# Reworking a Minibinder Interface on a Chalcone Isomerase Domain

The target is a chalcone isomerase domain-containing protein from Betaproteobacteria.

Target sequence: MRLTLLVAALLAAAPGLRAQDGEVRTLQVEGEARIEYRLRTHPADAHVIALAVALAPDTALNAAKLLNLHLSAGNLEEAAALSTSPKRRFEVLQDYRQSVGAEEFKRVFAQYFDLANRLLAEVVIDRHRLLIWELRGAAGAPSHLAGQYFIEVDGKYLLNDVPSPARSQLRRVLEAYRAGKLP

Starting binder sequence, a minibinder: MVVVTIDADELDKVIEEFEKELEEDDDIEFFTVFPVFPIESDDDDPYYYLVFVYIYKGDDEPNYKRVRVRVKR

Folding the sequences together gives this model.
Amino acid sequence: MRLTLLVAALLAAAPGLRAQDGEVRTLQVEGEARIEYRLRTHPADAHVIALAVALAPDTALNAAKLLNLHLSAGNLEEAAALSTSPKRRFEVLQDYRQSVGAEEFKRVFAQYFDLANRLLAEVVIDRHRLLIWELRGAAGAPSHLAGQYFIEVDGKYLLNDVPSPARSQLRRVLEAYRAGKLP
Amino acid sequence: MVVVTIDADELDKVIEEFEKELEEDDDIEFFTVFPVFPIESDDDDPYYYLVFVYIYKGDDEPNYKRVRVRVKR
């Protein structure tokens, strides 16, 4: 009789379920409407894929892992299907692979599973998600913070390649995050 | 293709400025940023690439902006 609550409690090891989903926060951008969002955190190894794990795009993180799995295997059609613009993304992925070479393409996306990279935060605004990654460069180079944008459609998370007001709101949150100014 | 070379400590600002430009352009129907990872050169100058891809409404051809980030010496 406690199936859902027990699972949620196990996933939220820190102060209950609130730490996992976060409370509603407000970002004020001068001259604009307030942005309400939630901030989630994940374990340092949440982005790493264990072998033989079946993935479904049922969260933004799982969609990102599945996307990177397909990309690192060179499965462009499957990767493109995880986008709101699958035809355009397929064309762009083909161009990118051709420009860097198939071996380099696979290596680039396999690096997402590296423990040197981290998923720092997930921003939630309605159906939209922003994953904030810290991506390590080569030895001696500083890391950088990259954003990855998803939208939920019928329980499935898709990479959102289309500019929109919601993406602009998430970008403003990312900018504040990079500046250390998230409230 | 446009190639701009920057120091690594300016990378986040460059990303922010161009992402803002693309998101605010009502004529853009698609854009993405491929992740910055080390892409070693055969030569003496190792660097990373950051590649923005954007497509205008009504166009078939993608546009590219490549940012070349020099690794510290």

All structures and outcomes below were computed; no binding was measured.

## Strand 2 and the loop at position 62

The starting design served as the first parent, and the first mutant was F30E/P62A. In the parent, the binder's F30, on strand 2, lay against the target's S85, R88, R89, V92 and D161. The binder's P62, in a loop, made only slight contact with the target's D95. The first mutation exchanged a large aromatic ring for an acid; the second trimmed a proline to alanine.

The mutant was expected to be a far weaker binder, so the parent stayed as it was. The model could not place the altered binder reliably, which leaves no new contacts to interpret. Nor can the loss be assigned to either mutation, since the two were made together.

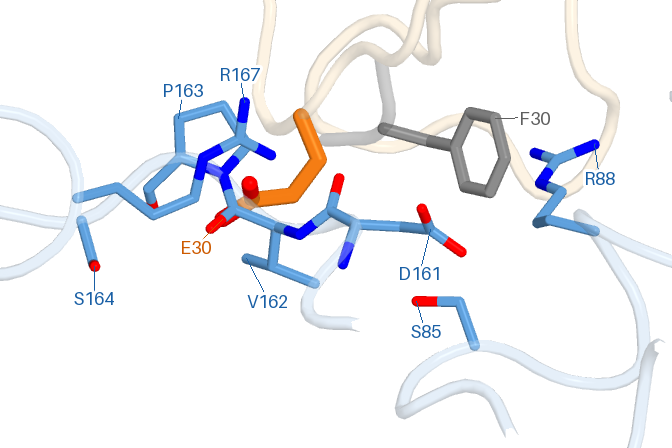
F30E, with the old side chain in gray, the new one in orange and target residues including S85, R88 and D161 in blue. These views use one predicted model apiece and draw its polar contacts as dashes; the text counts only contacts that most of the models share.

## Helix 1

The next mutant, E16S/K20R, changed two residues on helix 1. The binder's E16 packed against the target's E175 even though both are acids and repel each other. The binder's K20 rested on the target's R171.

This mutant was predicted to strengthen binding, and E16S and K20R were both carried forward into a new parent. S16 now formed a hydrogen bond with the target's R178. R20 reached the target's E175 in a salt bridge, while packing on R172 despite their like charges. Nearby, the binder's E19 gained a salt bridge with R171, and E24 lost its own. Relief of the repulsion between E16 and E175 probably contributed, but the pair was tested only together, so neither mutation can claim the gain.

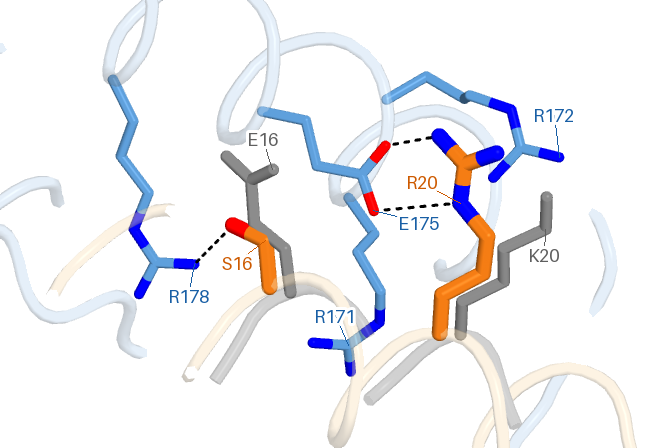
E16S and K20R, shown with the target's R171, R172, E175 and R178.

## Position 62 and strand 3

The mutant P62K returned to the loop at position 62. In the new parent, the binder's P62 packed on the target's V92, and the acid D95 was close by. The mutation replaced a rigid, nonpolar residue with a long, positively charged one.

By the score, P62K was inferior to the parent, and it was not kept. That is surprising from the local contacts alone: K62 packed on E91, V92 and D95 of the target and formed a salt bridge with D95. Some contacts shifted elsewhere, including the loss of a hydrogen bond from the binder's Y48 to the backbone of the target's P142. These changes do not clearly explain the result.

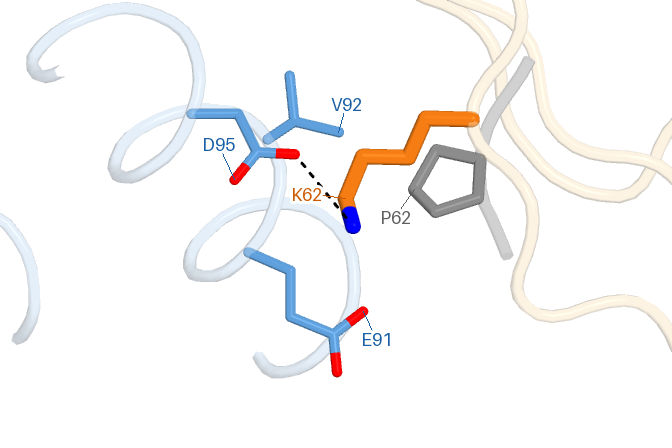
P62K, shown with the target's E91, V92 and D95.

The following mutant, P46F, altered strand 3. The binder's P46 had no lasting contact with the target, so the mutation put a large aromatic side chain where the parent had no direct interaction.

It was expected to be a stronger binder, and F46 became part of the parent. The new ring packed on the target's G140, A141 and P142. Because this was a single mutation, the predicted gain belongs to it. The likely reason is size: phenylalanine offers a broad nonpolar surface to a patch of small, largely nonpolar residues.

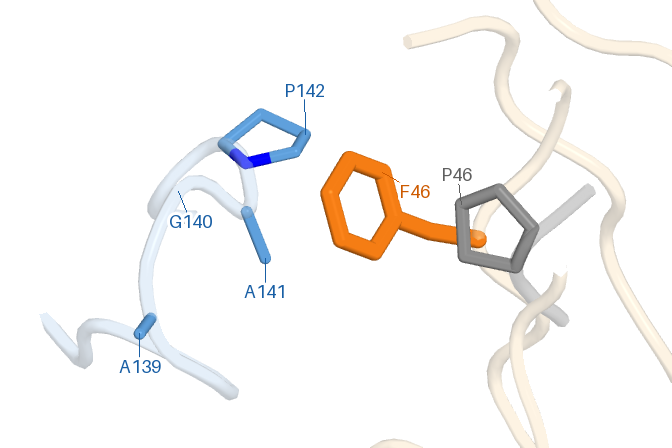
P46F, shown with the target's A139, G140, A141 and P142.

## Helix 1 with the loops beside strand 2

The mutant R20E/E23F/F34Y/F46L spanned several regions. On helix 1, the binder's R20 held a salt bridge with the target's E175, and E23 held salt bridges with R167 and R171 while also packing on P163 and S168. In the loop after strand 2, the binder's F34 packed on V92, L93, Y96 and F109 of the target. On strand 3, F46 covered G140, A141 and P142.

The combination was predicted to weaken binding greatly, and the parent was retained. E20 now paired with the target's R172 but sat near the target's E32, another acid. F23 kept only its packing on P163, Y34 touched only Y96, and L46 made just slight contact with A139 and A141. A plausible contributor is E23F, which removed a negative charge facing two arginines, though the other mutations prevent a firm assignment.

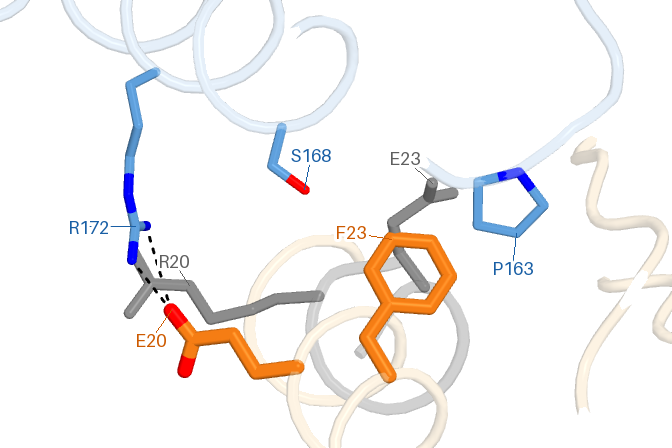
E23F and R20E, shown with the target's P163, S168 and R172.

The mutant E19A/F30Q/P35Y/F37D also changed helix 1, strand 2 and the neighboring loop. The binder's E19 formed salt bridges with the target's R171 and R178. F30 still lay across S85, R88, R89, V92 and D161. P35 packed on V108, F109 and Y112, and F37 packed on V100, E104 and V108.

This mutant, too, was expected to be a much weaker binder, and none of its mutations was adopted. No dependable arrangement of the complex emerged, so the new contacts cannot be read. One possible problem is that D37 would bring a negative charge toward the target's E104, but the mutations were not separated.

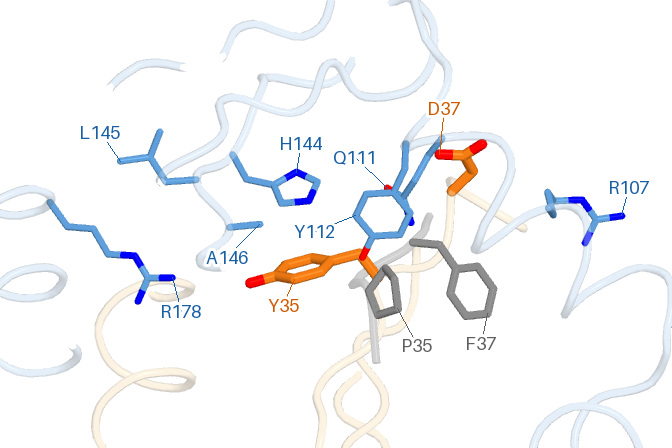
P35Y and F37D, shown with target residues including R107, Q111, Y112 and H144.

## Strands 2 and 3

In F31D/F46R, both mutations replaced an aromatic residue with a charged one. The binder's F31, on strand 2, packed on the target's P163, while its backbone hydrogen-bonded with the backbone of D161 and with R167. F46, on strand 3, packed on G140, A141 and P142.

The mutant was expected to hurt binding, and the parent remained in place. D31 kept the backbone pairing with D161 and gained salt bridges with the target's R167 and R171. R46, by contrast, made only a glancing contact with A138. The likelier weakness is at position 46, where a charged side chain suits a mostly nonpolar patch poorly, but the test does not isolate it.

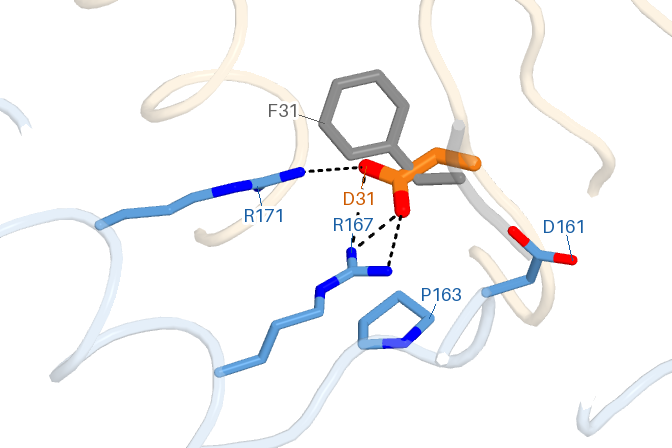
F31D, shown with the target's D161, P163, R167 and R171.

The mutant I55T changed one residue on strand 3. The binder's I55 packed on the target's R88. Threonine is similar in shape but smaller in nonpolar surface, and it carries a hydroxyl group.

I55T was predicted to weaken binding by a large margin, so I55 was retained. T55 still packed on R88. Elsewhere, the binder's E19 lost its salt bridge with R171, and E29 lost its packing on R88. The local contact hardly changed, and the contacts as a whole do not fully account for so large a drop.

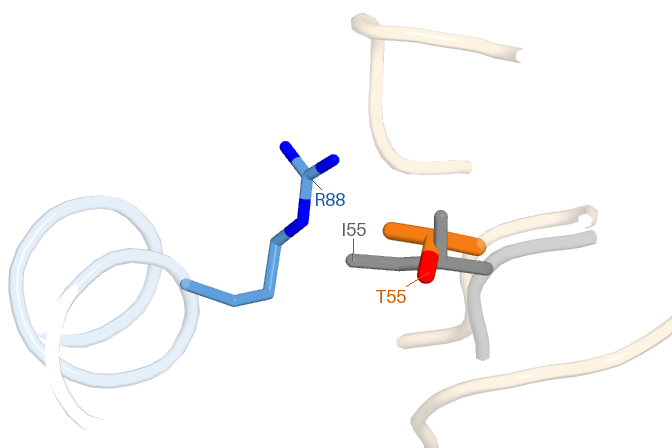
I55T, shown with the target's R88.

Close by on strand 3, the mutant Y56F removed a hydroxyl group from a binder residue that had no lasting contact with the target.

The score put this mutant level with the parent, and Y56 was left in place. F56 made no lasting contact either. With no interaction at this position before or after, a small effect is unsurprising.

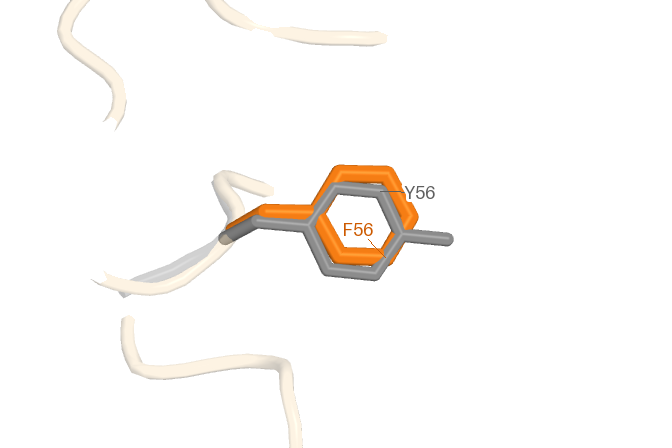
Y56F, with no target residue close enough to be drawn.

## Helix 1, the loop at position 37 and strand 3

The mutant I15L/E23D/F37R/Y56F joined a new test of Y56F to three other mutations. On helix 1, the binder's I15 only grazed the target's H144 and R178, while E23 formed salt bridges with R167 and R171 and packed on P163, S168 and R171. In the loop, F37 packed on V100, E104 and V108. Y56 still touched nothing steadily.

The combination was superior by the score, and all four mutations entered the parent. L15 now packed on H144 and R178. D23 kept both salt bridges and added a hydrogen bond to the target's S168, although it lost P163. R37 stayed packed on V100 and V108 and formed a salt bridge with E104. F56 remained without a contact. The positive charge of R37 opposite the acidic E104 is a likely source of help. Y56F had made no real difference alone, but the individual shares of the other mutations are unknown.

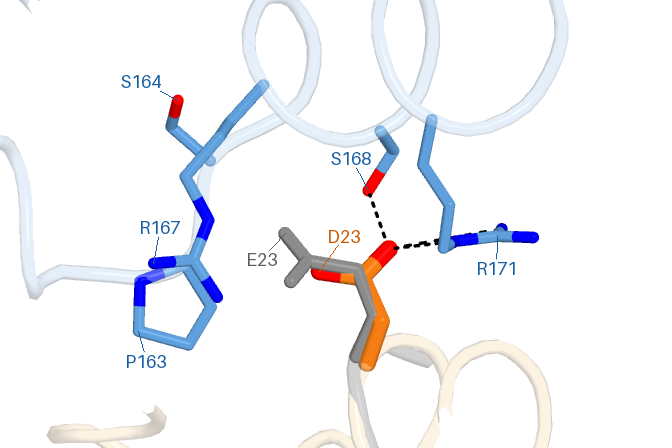
E23D, shown with the target's P163, S164, R167, S168 and R171.

## Strand 2, the neighboring loop and position 46

The mutant F30S/V36A/F46Y/P62L was built on this new parent. The binder's F30 and F46 retained the packing already described. V36, in the loop after strand 2, packed on the target's H144, and P62 packed on E91 and V92.

It was expected to be a weaker binder, and the parent was unchanged. S30 packed only on D161 and V162. A36 lost H144, though its backbone gained a hydrogen bond to Q111. Y46 had no lasting contact, and L62 packed on V92 and D95. Loss of the nonpolar packing at position 46 may have contributed, but four mutations changed at once.

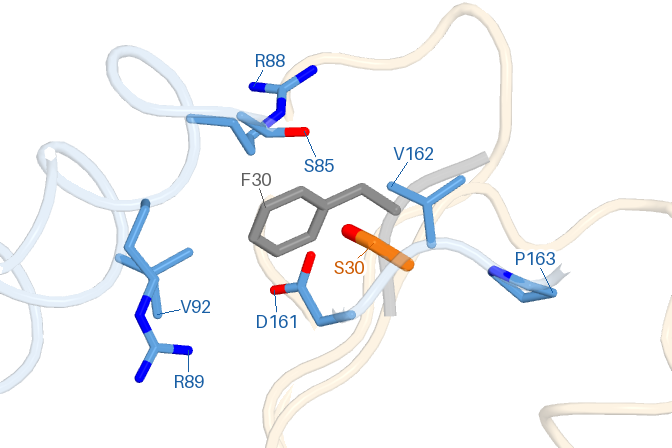
F30S, shown with target residues including S85, R88, V92 and D161.

## Helix 1 and the loop at position 36

The mutant D12N/V36G paired a loss of charge with a loss of side chain. On helix 1, the binder's D12 packed on H144, L145 and R178 of the target, hydrogen-bonded to the backbone of L145 and formed a salt bridge with R178. V36 packed on H144.

The mutant was predicted to weaken binding greatly, and neither mutation was accepted. N12 kept the packing and the hydrogen bond but not the salt bridge, as expected for a neutral side chain. G36 lost H144 and made only marginal contacts with Y96, V108 and Q111. The binder's F46 also lost its packing on G140 and A141. The missing charge at position 12 is a reasonable suspect, but V36G may share the blame.

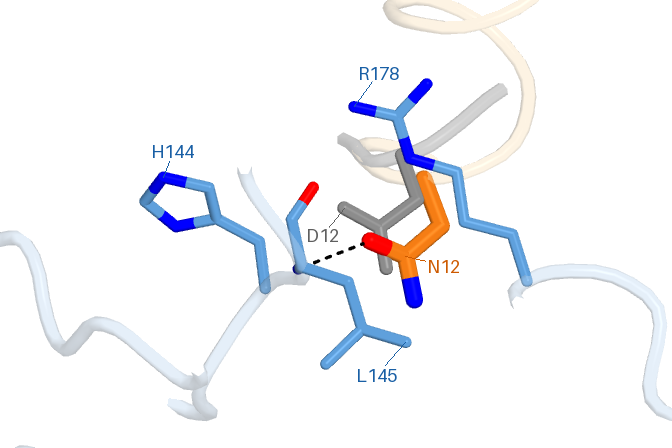
D12N, shown with the target's H144, L145 and R178.

## Position 62 again

P62K was tested a second time, now in the changed parent. Here the binder's P62 packed on the target's E91 and V92.

This time the mutant was expected to bind about as well as the parent, and P62 was kept. K62 packed on V92 and formed a salt bridge with D95. Against that gain, the binder's D23 lost its contacts with S168, and D12 lost its packing on L145. The lysine's new charge pairing again brought no predicted advantage, although its apparent cost differed between the two parents.

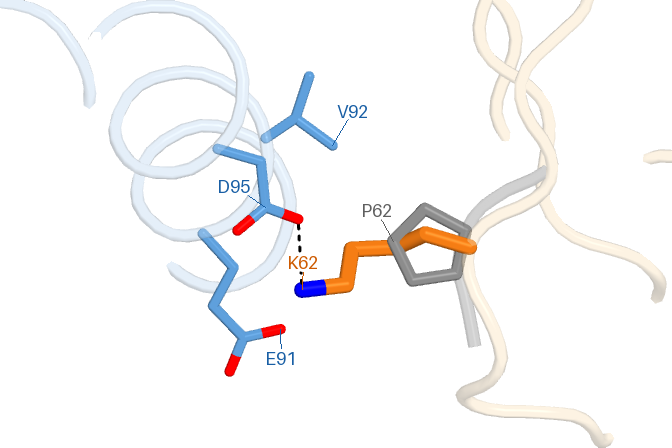
P62K in the later parent, shown with the target's E91, V92 and D95.

## Helix 1 and the loop at positions 36 and 37

The mutant L15V/R20K/V36D/R37A altered two neighboring parts of the interface. On helix 1, the binder's L15 packed on H144 and R178, and R20 packed on R171 while lying close to the like-charged R172. In the loop, V36 packed on H144, and R37 combined packing on V100 and V108 with its salt bridge to E104.

It was expected to be a far weaker binder, and the parent was preserved. V15 had no lasting contact, and K20 remained near R172 without packing on R171. D36 gained hydrogen bonds to Y96 but lost H144, while A37 made only slight contact with E104 and V108. The binder's D12 also lost its contacts with H144 and L145. Loss of the positive charge opposite E104 probably hurt, but the mutant does not show how much.

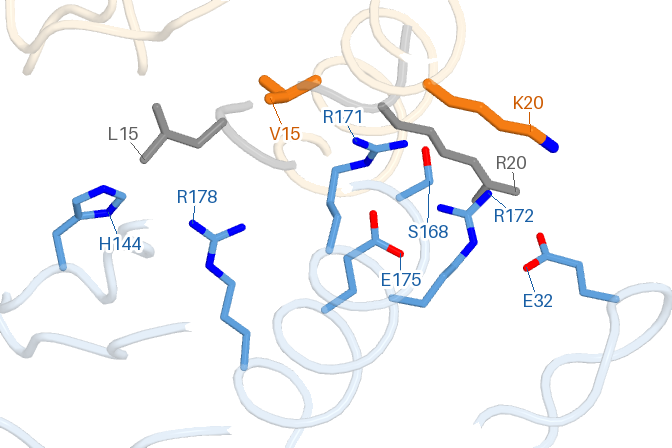
R20K and L15V, shown with target residues including H144, R171, R172, E175 and R178.

## Strand 2 at position 30

The mutant F30A tested this position by itself. The binder's F30 packed on S85, R88, R89, V92 and D161 of the target, and alanine removed its entire ring.

The predicted binding was essentially unchanged, and F30 stayed in the parent. A30 packed only on D161. The binder's F31 gained packing on P163 but lost its backbone hydrogen bond to R167, and L15 lost its packing on H144. The contacts do not explain why so much lost packing had so little predicted effect.

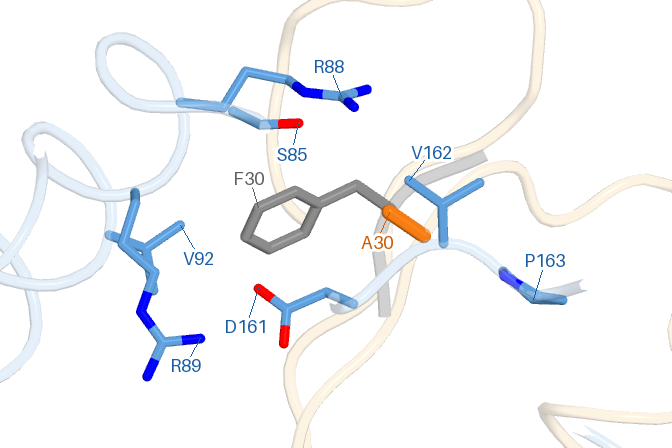
F30A, shown with target residues including S85, R88, R89, V92 and D161.

## The complete interface

The overall best design was I15L/E23D/F37R/Y56F, built on the earlier E16S/K20R and P46F. It was predicted to be a far stronger binder than the starting design.

Final binder sequence: MVVVTIDADELDKVLSEFERELDEDDDIEFFTVFPVRPIESDDDDFYYYLVFVYIFKGDDEPNYKRVRVRVKR

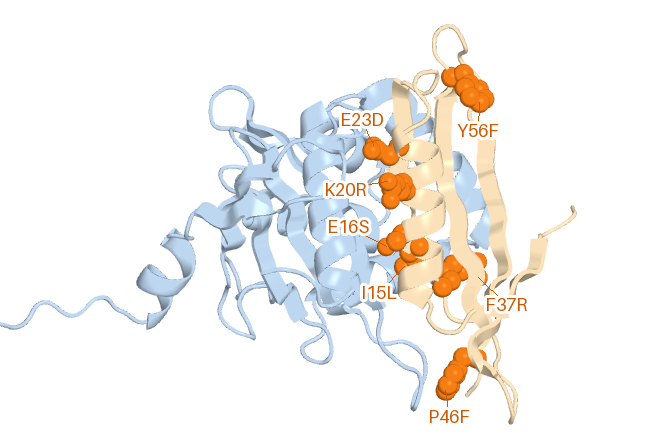
The whole final complex, with the target in pale blue, the binder in pale orange and the side chains that differ from the start as orange spheres.

## What this target wants from a binder

The predictions favor a helix 1 whose charges complement the target. Its arginines R167, R171, R172 and R178 suit acids at binder positions 12, 19, 23 and 24. Position 23 accepted aspartate in place of glutamate within a favorable combination, whereas phenylalanine appeared in a poor one. Near the target's E175, serine at position 16 and arginine at position 20 were favored as a pair. Leucine at position 15 adds nonpolar contact, but its separate value is untested.

The clearest single gain came from phenylalanine at position 46, against G140, A141 and P142. Leucine, arginine and tyrosine there lost most or all of that packing, always in mutants predicted to be weaker and always alongside other mutations. At position 37, arginine can pair with the target's E104 while packing on V100 and V108. Aspartate and alanine appeared only in unfavorable combinations.

Isoleucine at position 55 is best kept, since threonine alone was predicted to be costly. A nonpolar valine at position 36 is also the safer choice, though its replacements were never tested alone. Position 56 has no direct role and tolerated the loss of its hydroxyl.

Two positions call for restraint in drawing lessons. At position 30, alanine alone was tolerated, so the poor results of mutants carrying glutamate, glutamine or serine cannot be put down simply to the missing ring. At position 62, lysine gained a salt bridge with D95 in both parents but was never predicted to improve binding. What the predictions advise avoiding is a mismatch: acids near E104 or E175, loss of the acids facing the arginines, and polar or charged groups against the patch at G140 to P142. A new contact is a reason to test a mutation, not proof that it will help.